A nanobody against Fe2+ transport system protein A

The starting design is a nanobody that sits against Fe2+ transport system protein A from Methanosarcinaceae, covering a proline-rich stretch near the target's N-terminus and the helical surface beside it. All the structures and binding effects described here, however believable, are computed rather than measured.

Target sequence: MTPPIPLAMVSEGTETKVAGINASRSLADRLKAMGFIEDCPIKVTRDHMGSLIVEISGCKYALGKGMASKILVRPIN

Starting nanobody: QVQLQESGGGLVQPGGSLRLSCAASGTILSLYNMGWYRQAPGKERELVASIRSDGTTFYAESVEGRFTISRDNVKNTLYLQMNSLKPEDTAMYYCRDYKHDSWGQGTQVTVSS

Predicted starting complex, target first:
């Protein structure tokens, strides 16, 4: 199975699902509480300058690219 | 079609340096996000470094401070400069184009103990 993709590397409009979080336990727990849970659909709606705008579970978040690099995803068919 | 070919691997002593190259055809590397991965025998392929089209770079903790990802837009080539090499860096190294989900065939890096 191919490695999942860092969310920071995903193009705008691509529909993906969370495959995992590559971060410290503290940060991983915080991201899970925000809804970044394995198999949840996630979409990059805007890639702008210093941050990514992502939509997960009907909520939009502005993520720094560093944080987005720690969220791993897989494309949805 | 996107075609990727890695080169620059070899045998090196601990503490040595190598620069890997990933030559691309069928795409313009500067337009896309790219990454370097490695796979040691019996292990899963793991992310080493990645670079966004805007130039932002990210590194695995195990290589941060020792490896540098970069690209040369004139030559349409992605690089991985590897310094202070350790035996645990021994692996087959692959480049990846995230947009097209394309991989090269890999180049072997062996760091002798």
């Amino acid at each position: 199975m191919t490695p999942p993709i860092p969310l920071a590397m995903v193009s705008e409009g691509t529909e993906t699902k969370v495959a995992g979080i590559n971060a410290s336990r503290s940060l991983a727990d915080r991201l899970k509480a925000m809804g970044f849970i394995e198999d949840c659909p996630i979409k990059v709606t805007r890639d702008h300058m210093g941050s990514l705008i992502v939509e997960i579970s009907g909520c939009k978040y502005a993520l720094g690219k560093g944080m987005a690099s720690k969220i791993l995803v897989r494309p949805i068919n | 079609q996107v075609q990727l070919q890695e080169s620059g691997g070899g045998l090196v002593q601990p503490g040595g340096s190598l620069r890997l190259s990933c030559a691309a055809s069928g795409t313009i590397l500067s337009l896309y996000n790219m990454g370097w991965y490695r796979q040691a025998p019996g292990k899963e392929r793991e992310l080493v470094a990645s670079i966004r089209s805007d130039g932002t770079t990210f590194y695995a903790e195990s290589v941060e401070g020792r490896f540098t990802i970069s690209r040369d837009n004139v030559k349409n080539t992605l690089y991985l400069q590897m310094n202070s090499l350790k035996p645990e860096d021994t692996a087959m190294y692959y480049c990846r184009d995230y947009k097209h989900d394309s991989w090269g065939q890999g180049t072997q890096v062996t760091v002798s103990s």

Numbering is sequential along each chain and follows no antibody scheme. Target Met9 lies among binder Asn33 in CDR1, Ser50, Arg52 and Phe58 in CDR2, and Tyr98 in CDR3. The nanobody's framework residues Tyr37, Arg45 and Trp103 gather around target Pro3. Salt bridges join binder Arg52 to target Asp47 and binder Asp54 to target Lys65. This design is our first baseline, the best design so far, from which each candidate is made and against which it is judged.

What happens if we make the binder mutation Asn33Leu in CDR1? Predicted affinity is far lower. Asparagine rests against target Met9 and hydrogen bonds to its backbone, whereas the leucine candidate cannot be placed reliably. Leucine is similar in size but has no amide, so the missing hydrogen bond is a plausible cause.

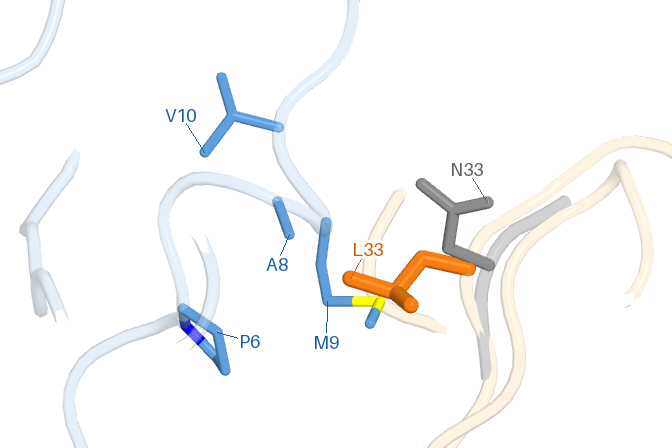
Asn33Leu laid onto the baseline's pose, with the old side chain gray, the new one orange, and target Pro6, Ala8, Met9 and Val10 blue. Dashes in these pictures mark polar contacts in a single prediction; the discussion ignores those that don't recur across predictions.

How does Arg96Phe in CDR3 fare? It is inferior by the score. Arginine donates a hydrogen bond to the backbone of target Pro3, while phenylalanine only brushes target Thr2 and Ile5. Binder Arg45 also loses its contact with Pro3, suggesting that this edge of the interface loosens.

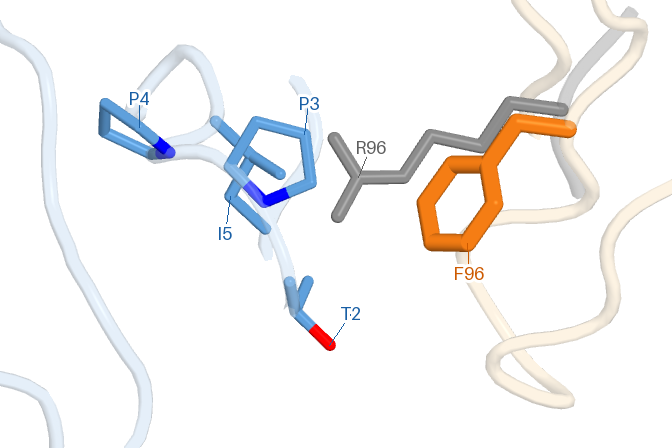
Arg96Phe beside target Thr2, Pro3, Pro4 and Ile5.

What would you expect from Asn33Tyr? The candidate is much less likely to bind, by the model, and its position on the target is uncertain. Tyrosine can form hydrogen bonds, but its hydroxyl sits beyond a bulky ring, probably too far out to reproduce asparagine's bond to the target Met9 backbone.

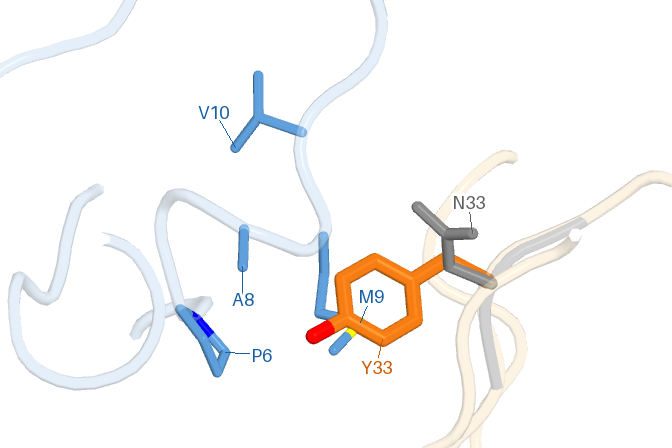
Asn33Tyr laid onto the baseline's pose, near target Pro6, Ala8, Met9 and Val10.

Turning to CDR2, what does Arg52Tyr do? It is predicted to be severely damaging. Arginine pairs with target Asp47, hydrogen bonds to the Ala8 backbone and lies against Met9 and Lys65, despite sharing that lysine's charge. With tyrosine, no dependable arrangement emerges; a neutral ring presumably cannot cover all these roles.

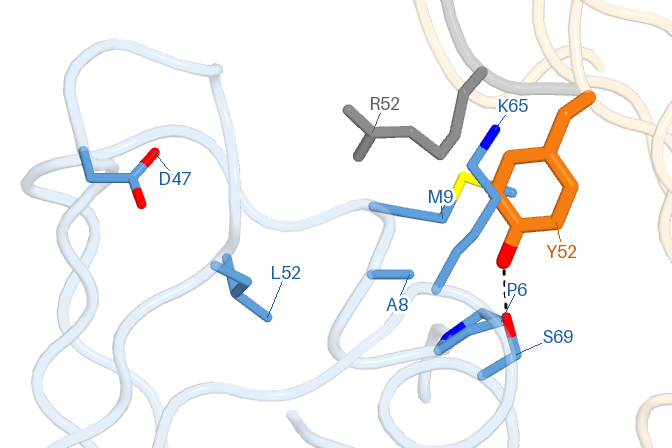
Arg52Tyr among target residues including Ala8, Met9, Asp47 and Lys65.

And if CDR3 carries Arg96Met? The modelled interaction gets weaker. Methionine is long and flexible like arginine, but cannot donate the hydrogen bond to target Pro3 and finds no lasting contact. Taken with the phenylalanine result, this suggests that arginine's polar tip is what counts.

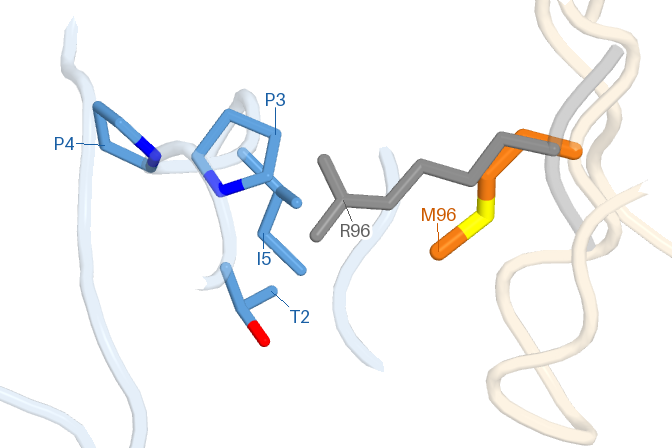
Arg96Met with target Thr2, Pro3, Pro4 and Ile5.

What follows from reversing a charge with Arg52Glu? This candidate is far inferior by the score. Arginine's network of contacts gives way to a complex the model cannot settle on. Glutamate might suit nearby target Lys65, but it would face the negative Asp47, likely exchanging a salt bridge for repulsion.

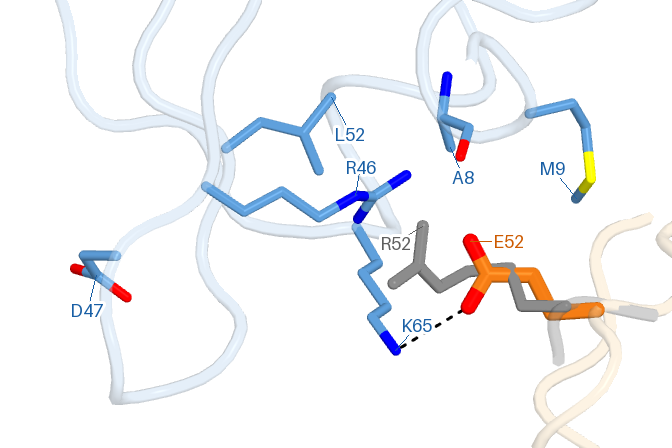
Arg52Glu near target Ala8, Met9, Arg46, Asp47, Leu52 and Lys65.

How about Tyr98Asp in CDR3? The modelled interaction becomes much weaker. Tyrosine covers target Ile5, Pro6 and Met9, while the aspartate candidate has no trustworthy placement. A short, charged side chain is costly to remove from water and seems poorly suited to this hydrophobic patch.

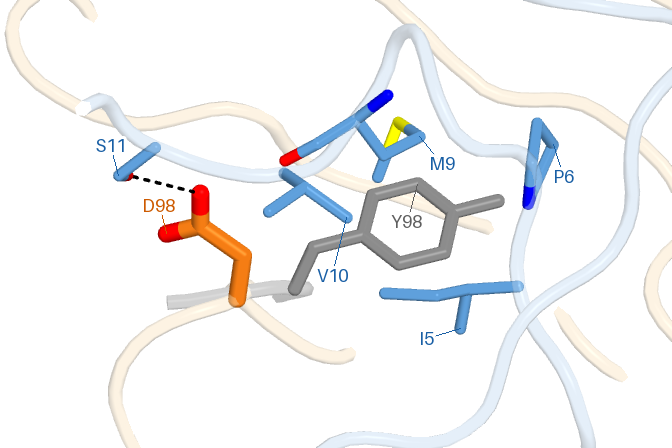
Tyr98Asp beside target Ile5, Pro6, Met9, Val10 and Ser11.

Where does Phe58Gln in CDR2 leave us? Predicted affinity falls sharply, so the starting design remains the baseline. Phenylalanine spans target Ala8, Met9, Lys65, Gly66 and Ser69; with glutamine, the binding geometry is uncertain. The likely loss is a broad nonpolar surface that an amide cannot supply.

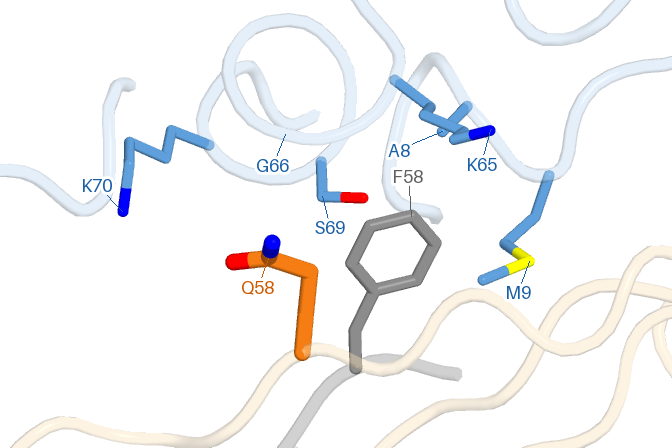
Phe58Gln with target Ala8, Met9, Lys65, Gly66, Ser69 and Lys70.

What does Thr56Trp do in the same loop? It is predicted to be advantageous, and this candidate becomes the baseline. Threonine only grazes target Lys65, whereas tryptophan lies across Met9, Lys65, Gly66 and Ser69. Binder Arg96 gains contact with target Ile5, while binder Phe58 gives up target Ala8, Met9 and Lys65. The large indole appears to take over much of its neighbor's role, with a net benefit.

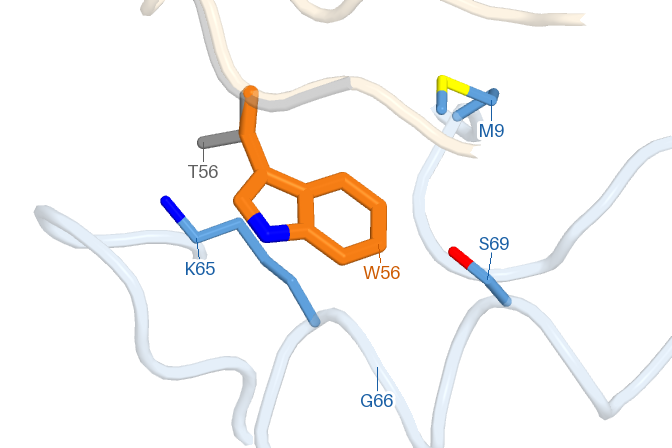
Thr56Trp against target Met9, Lys65, Gly66 and Ser69.

From this baseline, what comes of Trp56Tyr? It is predicted to be tolerated, with essentially no change, and tryptophan stays. Tyrosine keeps only Lys65 among the target residues that tryptophan leans on, but adds a hydrogen bond to the Gly66 backbone. That bond may offset the reduced coverage.

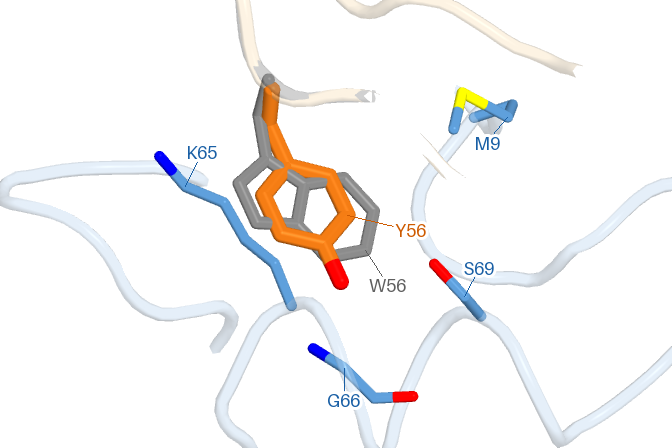
Trp56Tyr beside target Met9, Lys65, Gly66 and Ser69.

How does the design respond to Asp54Tyr in CDR2? By the model, it is far less likely to bind. Aspartate forms a salt bridge with target Lys65, and tyrosine makes no persistent contact in its place. The negative charge may matter doubly, both holding that lysine and easing its closeness to binder Arg52.

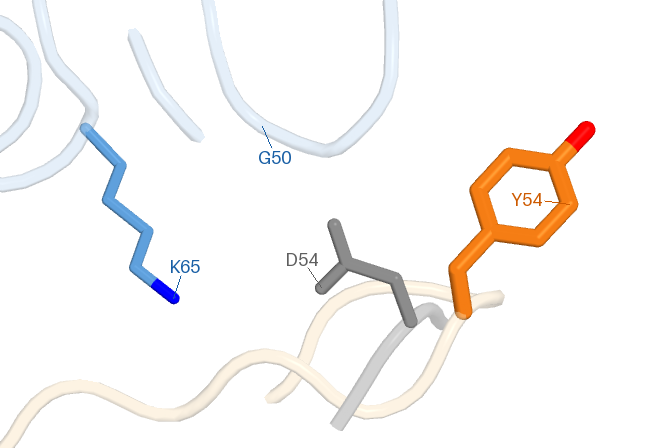
Asp54Tyr with target Gly50 and Lys65.

What does Arg52Tyr do now that Trp56 is present? Predicted affinity is again far lower. As before, the model finds no convincing way to seat the nanobody. The tryptophan apparently cannot compensate for losing arginine's bonds to target Asp47 and Ala8.

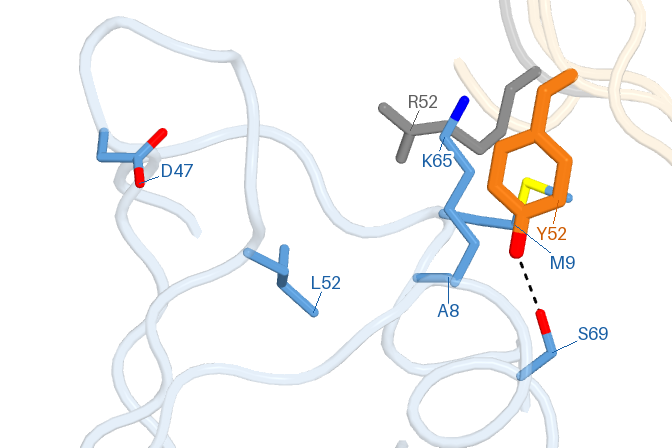
Arg52Tyr in the Trp56 design, near target Ala8, Met9, Asp47 and Lys65.

And Arg52Leu, with an aliphatic side chain? This mutation is predicted to be highly damaging, and leaves the nanobody's placement in doubt. Leucine could in principle touch target Met9, as arginine does, but offers neither the salt bridge nor the hydrogen bond. Aromatic, acidic and aliphatic replacements all point to a need for arginine's reach and positive tip.

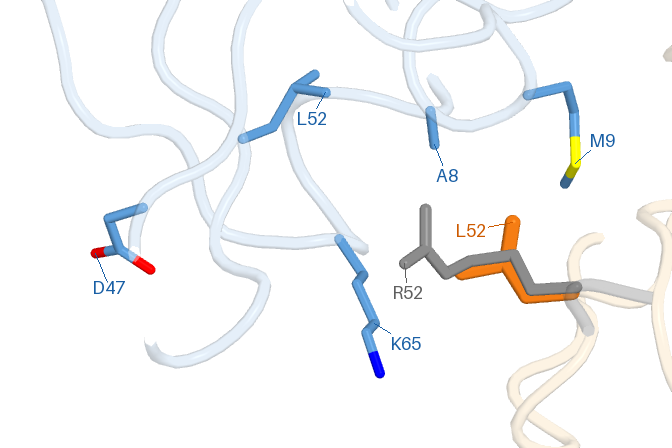
Arg52Leu among target Ala8, Met9, Asp47, Leu52 and Lys65.

What is the effect of Trp56Gln? The modelled interaction weakens. Tryptophan's broad coverage shrinks to a glancing touch on target Lys65. Binder Phe58 regains target Met9, Lys65 and Gly66, evidently without making up the difference. Since tryptophan and tyrosine fare better than threonine and glutamine, position 56 seems to favor an aromatic ring.

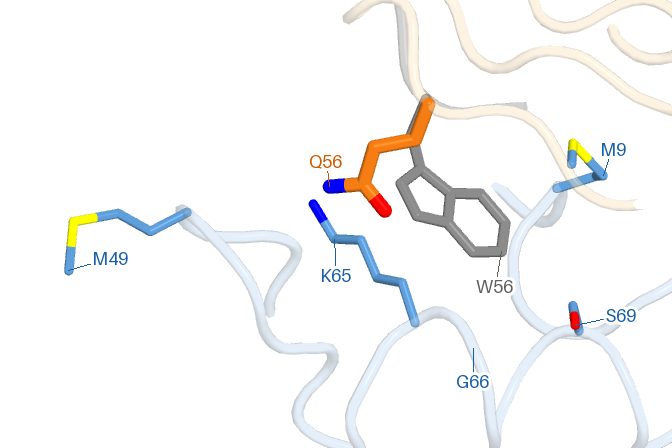
Trp56Gln with target Met9, Met49, Lys65, Gly66 and Ser69.

What would you predict for Phe58Met? The candidate is superior by the score and becomes the baseline, carrying Thr56Trp + Phe58Met. Alongside Trp56, phenylalanine rests only on target Ser69, while methionine reaches Pro6 and Met9 as well. A flexible nonpolar chain probably fits the remaining space better than a rigid ring. Glutamine is flexible too, but it is polar and was tried without Trp56, so that comparison is imperfect.

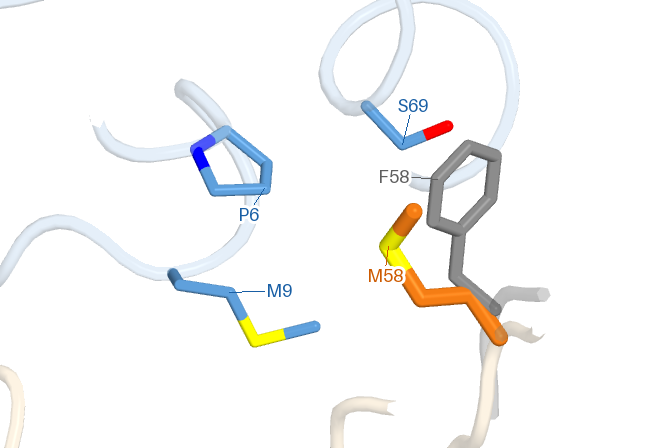
Phe58Met against target Pro6, Met9 and Ser69.

With both mutations in place, how does Tyr98His fare? Its predicted affinity is lower. Histidine keeps target Ile5 and Met9 but loses Pro6, and a hydrogen bond that the baseline makes from binder Tyr37 to the target Pro4 backbone disappears. The smaller, more polar ring seems to fill this site less well.

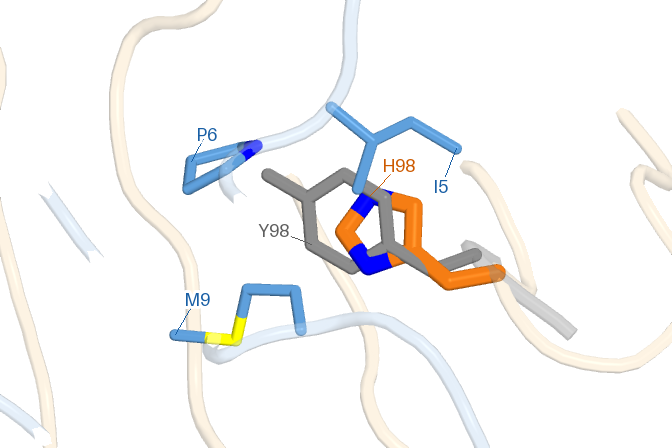
Tyr98His beside target Ile5, Pro6 and Met9.

What about Tyr98Leu? The modelled interaction is much weaker. Like histidine, leucine retains target Ile5 and Met9 and loses Pro6, so the contacts do not explain its larger penalty. A preference for a flat ring is one possibility, and would also fit the aspartate result.

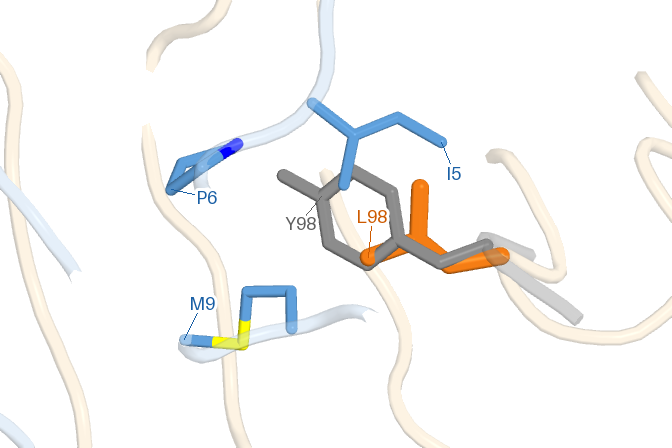
Tyr98Leu beside target Ile5, Pro6 and Met9.

The best design overall is therefore Thr56Trp + Phe58Met. It is far superior to the start by the score, and its interface is predicted with confidence.

Final nanobody: QVQLQESGGGLVQPGGSLRLSCAASGTILSLYNMGWYRQAPGKERELVASIRSDGWTMYAESVEGRFTISRDNVKNTLYLQMNSLKPEDTAMYYCRDYKHDSWGQGTQVTVSS

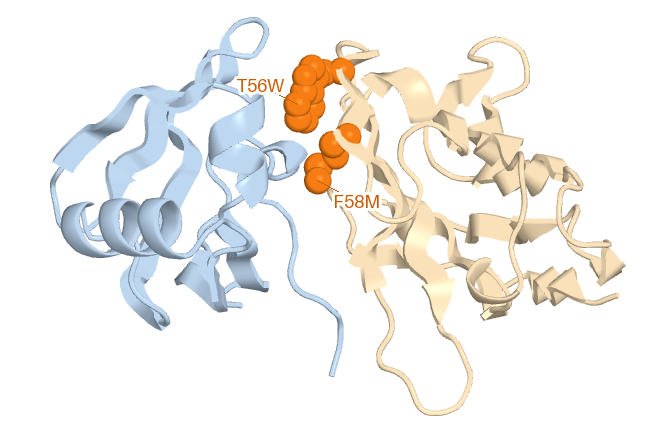
The whole final complex, with the target pale blue, the binder pale orange, and the Thr56Trp + Phe58Met side chains as orange spheres.

So what does this target want from a binder? The predictions favor nonpolar cover around target Met9 and its neighbors: tryptophan or tyrosine at binder position 56, methionine at 58 alongside Trp56, and tyrosine at 98. They also favor keeping the polar anchors, with binder Asn33 and Arg96 bonding to the target backbone, binder Arg52 paired with target Asp47, and binder Asp54 paired with target Lys65. The framework contacts around target Pro3 persist, though no mutation tests them directly.

By the model, the changes to avoid in the binder are removing the charge at 52 or 54, replacing the small amide at 33 with a hydrophobic or bulky group, and making 96 nonpolar. Glutamine at 56 or 58 and smaller side chains at 98 are also disfavored where tried. The predicted gains come from fitting CDR2 more closely to the target while its salt bridges and backbone hydrogen bonds stay in place.